Biochemist: A histidine on a target helix, beside a largely hydrophobic strand, marks this site. The target is a DUF1840 domain-containing protein: MLYRFKSRAAPDFVMLEVHARQLLDIVGKPAAPQGIITVEQIPAAIAALEAALARENTKPAAHNHDEHAVEGHDTDAEKQHVGLHQRAAPLLHMLKDSQAESKDVTWGT

The starting design is a helical minibinder of 79 residues: PSRRELEELRELFLAVLENPGFYPLFEFEEYISYFPEYAGKFAELIRYAEEMVRRGLSEEERERARAYFERLERELLAQ

Structural biologist: All the structures and binding effects we discuss are computed predictions, not measurements.

Biochemist: What happens with E8M, in the binder's first helix?

Structural biologist: E8 rests against target M1 and L2. The mutation is predicted to destabilize the complex. No reliable pose emerges, so the cause is uncertain, and we keep the start as the working design.

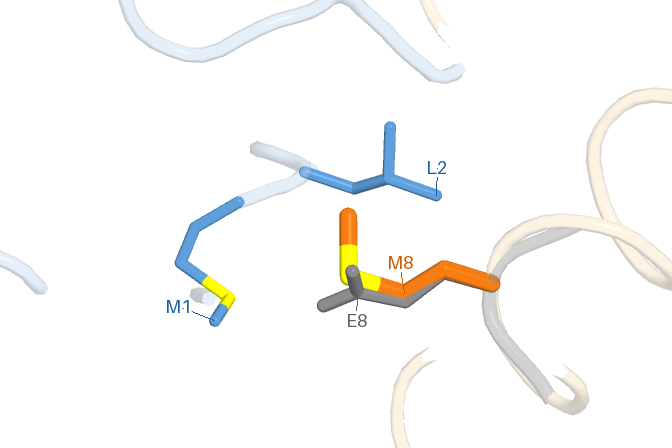
E8M is overlaid on the earlier pose near target M1 and L2, with the old side chain gray, the new orange and target residues blue. Here and below, any dashes link polar atoms that lie close in one sampled model; the discussion ignores those that don't recur across predictions.

Biochemist: And Y23F, in the second helix?

Structural biologist: Y23 contacts target Q86, A89 and P90. The modelled interaction gets much stronger, and this becomes the working design. F23 nestles among target F13, M15, R87 and P90. Shedding the hydroxyl probably lets the ring settle into this mostly nonpolar patch.

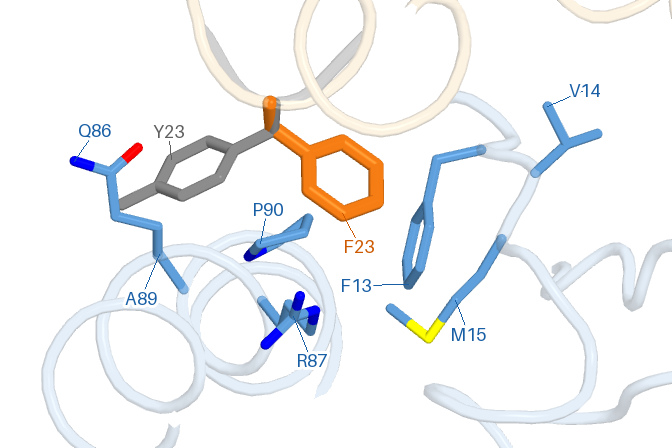
Y23F is shown with target F13, M15, Q86, R87, A89 and P90.

Biochemist: What about F23M?

Structural biologist: That replaces the ring lying against target F13, M15, R87 and P90. It is predicted to destabilize the complex greatly. M23 touches target V82, Q86, R87 and P90, while binder E27 loses its hydrogen bond to target H19. A flexible chain may fill the patch poorly. F23 stays.

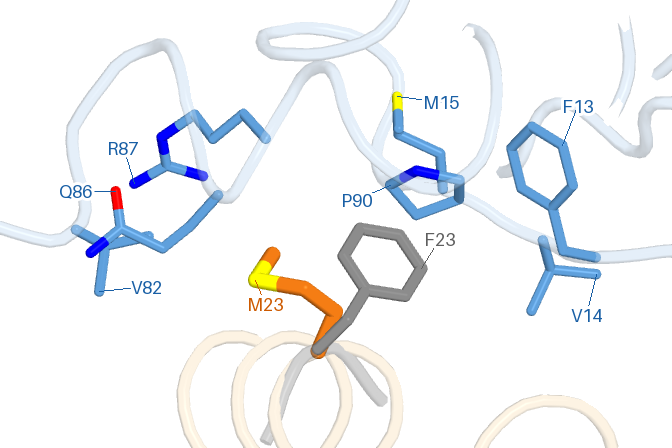
F23M appears among target F13, M15, V82, Q86, R87 and P90.

Biochemist: Suppose F23Y comes with M52S?

Structural biologist: F23 occupies that same patch; M52, in the third helix, has no consistent target contact. The modelled interaction gets much weaker, so neither is kept. Y23 retains only target P90. That fits a penalty for the hydroxyl, though M52S may contribute.

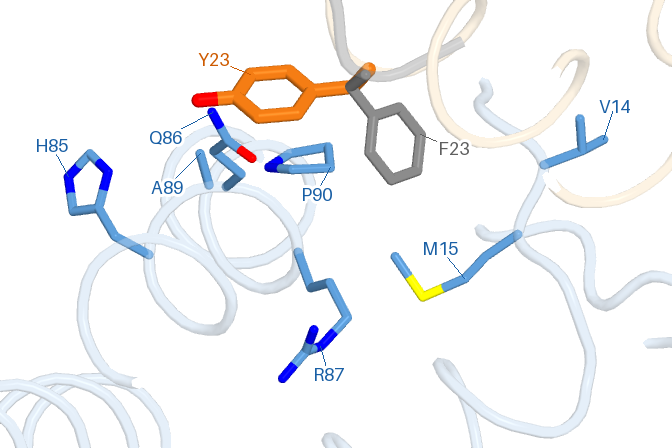
F23Y is drawn beside target M15, Q86, R87 and P90.

Biochemist: How does Y31F fare?

Structural biologist: Y31, in the second helix, leans on target L16. A large destabilization is predicted, so tyrosine remains. F31 still meets L16; binder F26 gains target V82, and binder E11 loses target V14. The hydroxyl seems to matter here, but these contacts don't explain why.

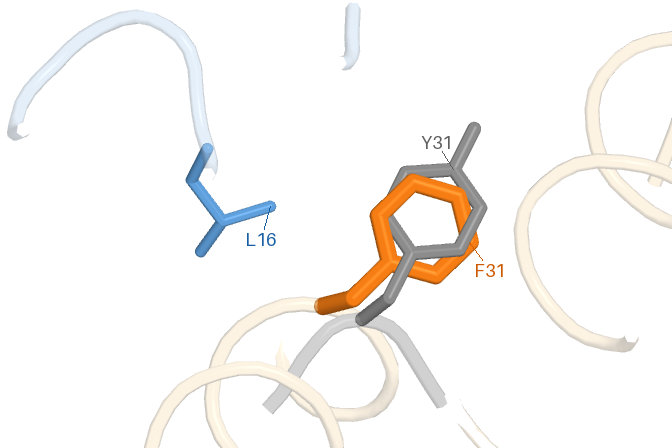
Y31F is shown next to target L16.

Biochemist: And E11N with E27Y?

Structural biologist: E11 touches target L2 and V14 and forms a salt bridge with target R4. E27 lies against target L16, hydrogen bonding to its backbone and to H19. The pair is predicted to destabilize the complex severely and is dropped. The pose is uncertain; losing either glutamate's polar contacts could be responsible.

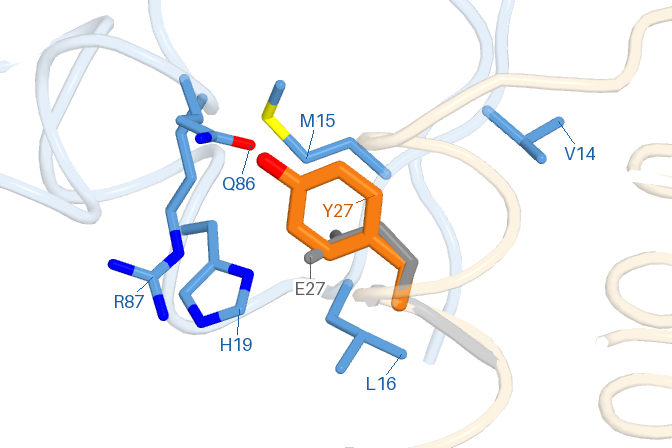
E27Y is superimposed on the earlier pose near target M15, L16 and H19.

Biochemist: What of a candidate combining F22P, F26S and E73K?

Structural biologist: In the second helix, F22 grazes target Q86 and F26 sits against it. E73, in the fourth, has no lasting target contact. The modelled interaction gets stronger, and all three enter the working design. P22 still grazes Q86, S26 meets target V82, K73 stays clear, and binder E11 loses target V14. No contact clearly explains the gain, and no mutation can be credited alone.

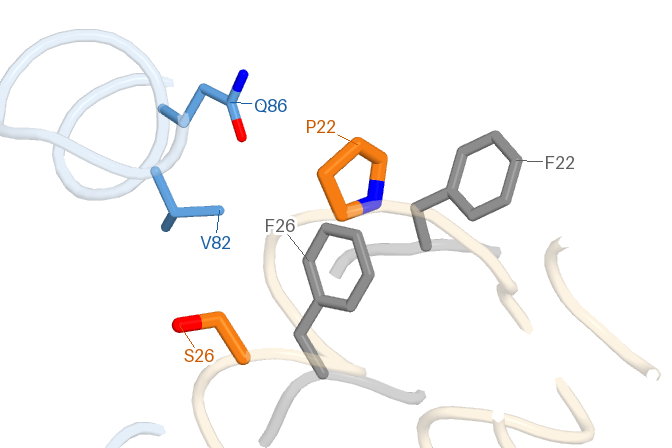
F26S and F22P appear with target V82 and Q86.

Biochemist: How does E8K do alongside E50P?

Structural biologist: E8 touches target M1 and L2 and hydrogen bonds to the M1 backbone. E50, in the third helix, has no consistent partner on the target. The pair is predicted to destabilize the complex markedly, so the working design is unchanged. The candidate's position is too uncertain to assign contacts. Reversing the charge at position 8 could be the cause, as could proline disrupting the third helix.

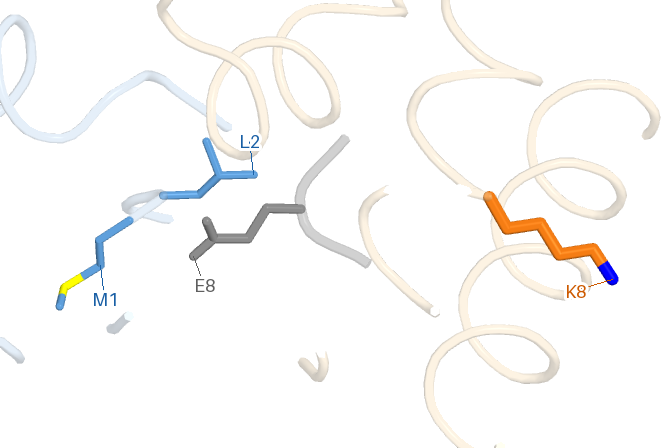
E8K is superimposed on the earlier pose beside target M1 and L2.

Biochemist: And I46R plus A78S?

Structural biologist: I46 and A78, in the third and fourth helices, make no regular contact with the target. Together the mutations are predicted to stabilize the complex, so both carry forward. Neither new residue engages the target either, which suggests an indirect effect.

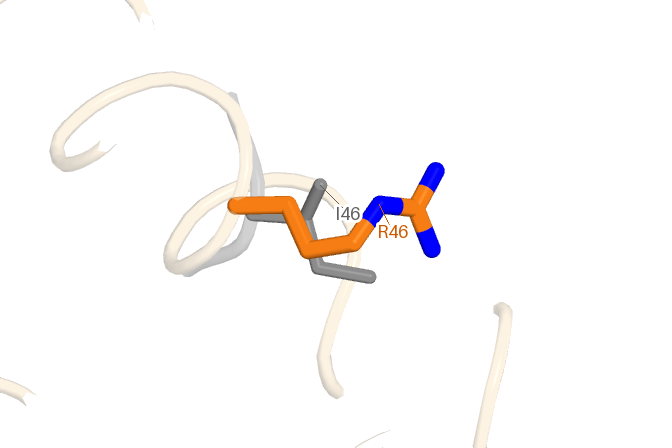
I46R is shown with no target residue near enough to draw.

Biochemist: What do P24N, S26R and E29K do?

Structural biologist: None of these second-helix positions consistently touches the target in the working design. The modelled interaction weakens, and the candidate is set aside. R26 reaches target V82, while N24 and K29 stay clear. Binder E11 and Y34 gain target V14 and L16 respectively, but F23 loses target R87 and E27 its packing against target H19. Those losses may outweigh the gains.

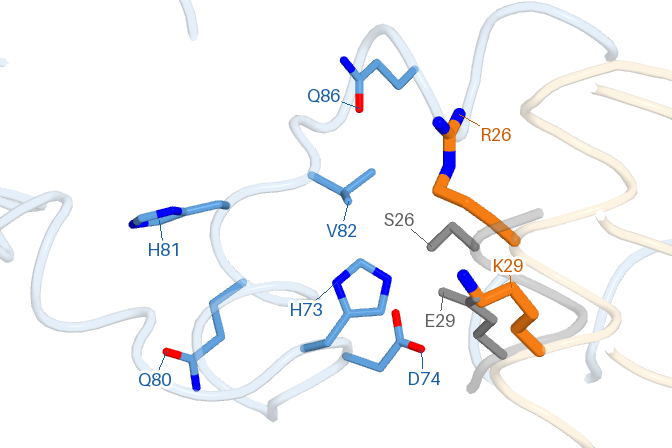
S26R and E29K are shown near target H73, D74, Q80, H81, V82 and Q86.

Biochemist: How about E30N?

Structural biologist: E30, in the second helix, contacts target L16 and hydrogen bonds to H19. The predicted complex is much less stable, so E30 stays. N30 only brushes those residues, probably because asparagine is too short to hold the bond; the lost charge may matter too.

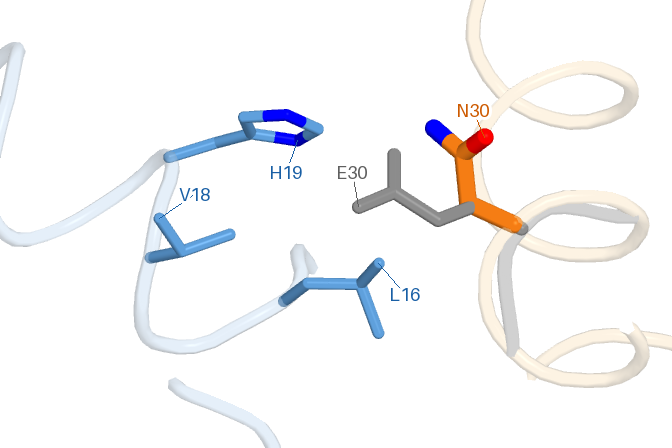
E30N is drawn with target L16, V18 and H19.

Biochemist: And E27Q?

Structural biologist: E27 fits against target M15, L16 and H19, hydrogen bonding to the L16 backbone and to H19. This mutation is predicted to destabilize the complex and isn't adopted. Q27 bonds to the backbone of target V14 and L16 and still touches M15, but loses H19. A carboxylate apparently suits that histidine better than an amide.

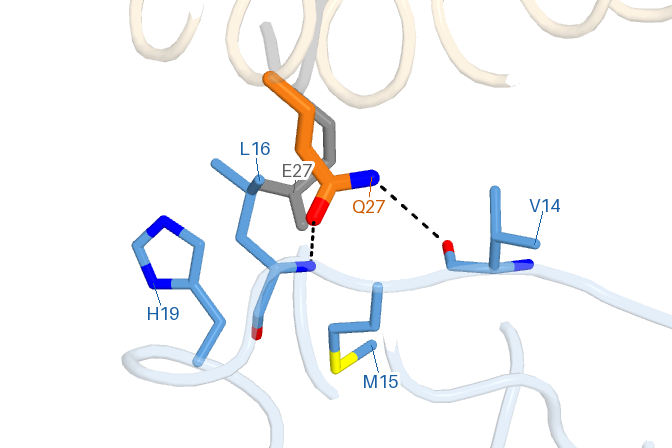
E27Q appears beside target V14, M15, L16 and H19.

Biochemist: What follows from F23H with S26E?

Structural biologist: F23 contacts target F13, M15, R87 and P90, while S26 has no regular partner. The modelled interaction becomes far weaker, so the working design stands. H23 hydrogen bonds to the target's V14 backbone but loses R87, E26 skims target Q86, and binder E27 loses its packing against target H19. A polar ring may suit the patch poorly, though E26 could share the blame.

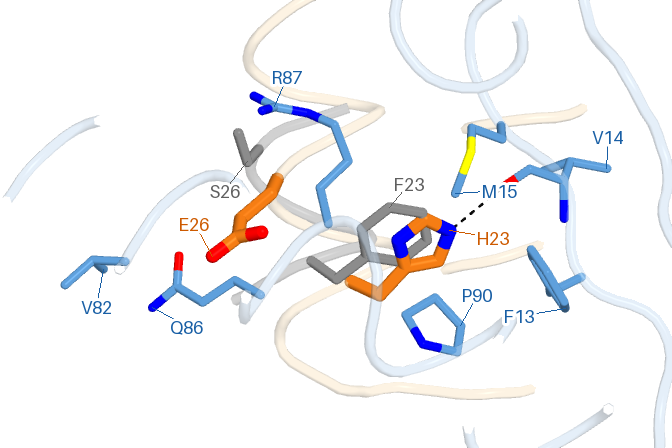
F23H and S26E are shown with target F13, V14, M15, Q86, R87 and P90.

Biochemist: And E8L with S26L?

Structural biologist: E8 lies against target M1 and L2; S26 is unengaged. This pair is predicted to destabilize the complex substantially, and neither is retained. L8 keeps the same partners, and L26 adds target V82 and Q86, so the contacts don't account for the loss. Glutamate's charge might matter at position 8.

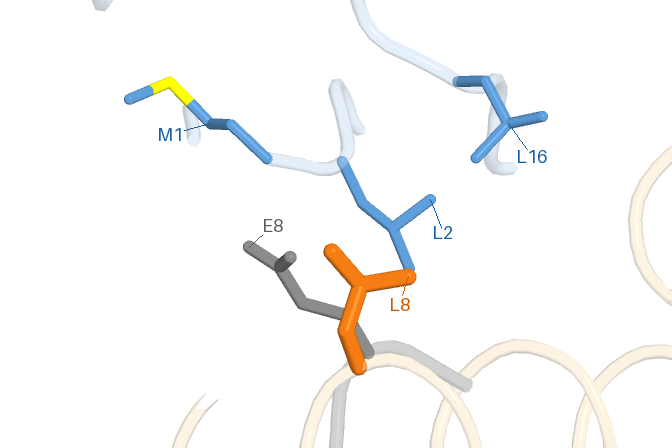
E8L is drawn near target M1, L2 and L16.

Biochemist: What about E8R and E27R together?

Structural biologist: E8 meets target M1 and L2, and E27 meets target M15, L16 and H19. The modelled interaction weakens sharply, so both glutamates remain. The candidate can't be placed with confidence. Arginine is longer, positive and unable to accept glutamate's hydrogen bonds, a plausible problem at position 27.

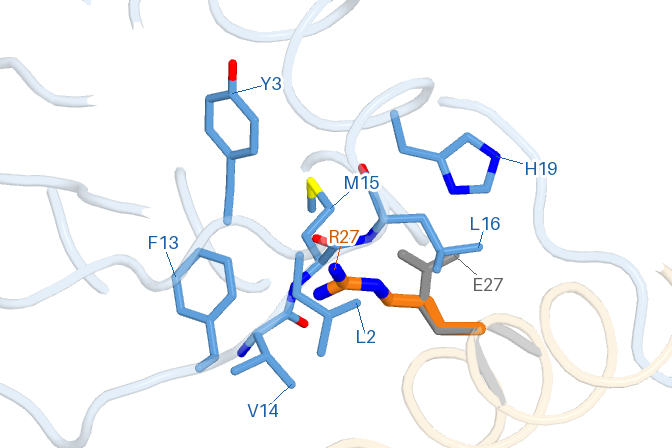
E27R is overlaid on the earlier pose beside target M15, L16 and H19.

Biochemist: And F23H paired with S26F?

Structural biologist: Again, F23 sits among target F13, M15, R87 and P90, and S26 lacks a stable contact. The pair is predicted to destabilize the complex and is left out. H23 bonds to the target's V14 backbone and keeps M15 and P90, but loses F13 and R87. F26 touches target V82. The setback is milder than with F23H and S26E, perhaps because phenylalanine suits that valine better.

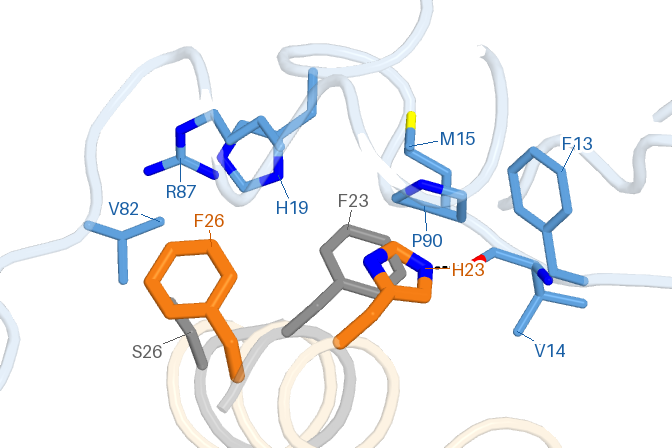
F23H and S26F appear with target F13, V14, M15, V82, R87 and P90.

Biochemist: Which design comes out best overall?

Structural biologist: The one carrying F22P, Y23F, F26S, I46R, E73K and A78S, whose modelled interaction is far stronger than the start's: PSRRELEELRELFLAVLENPGPFPLSEFEEYISYFPEYAGKFAELRRYAEEMVRRGLSEEERERARAYFERLKRELLSQ

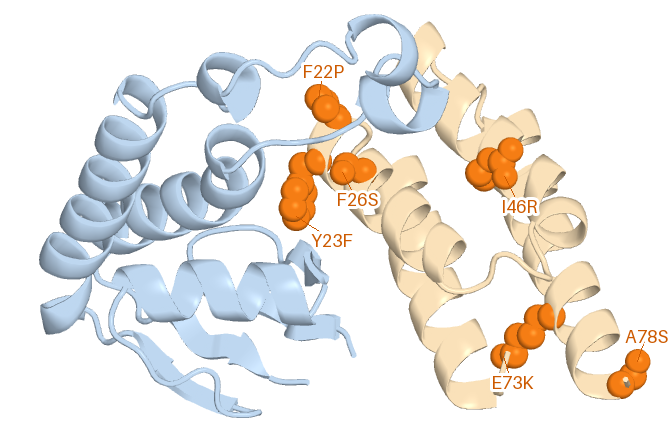
The final complex shows the target in pale blue and the binder in pale orange, with side chains changed from the start as orange spheres.

Biochemist: So what does this target want from a binder?

Structural biologist: The predictions favor phenylalanine at binder position 23, against target F13, M15, R87 and P90. They favor glutamates at 27 and 30 to hydrogen bond with target H19, and tyrosine at 31 against target L16. In the first helix, E8, E11 and L12 cover target L2, with E11 also pairing with target R4, although L12 is never varied and E11 never alone. Avoid methionine or polar rings at 23, amides at 27 or 30, removing the hydroxyl at 31, and hydrophobic or positive replacements for E8.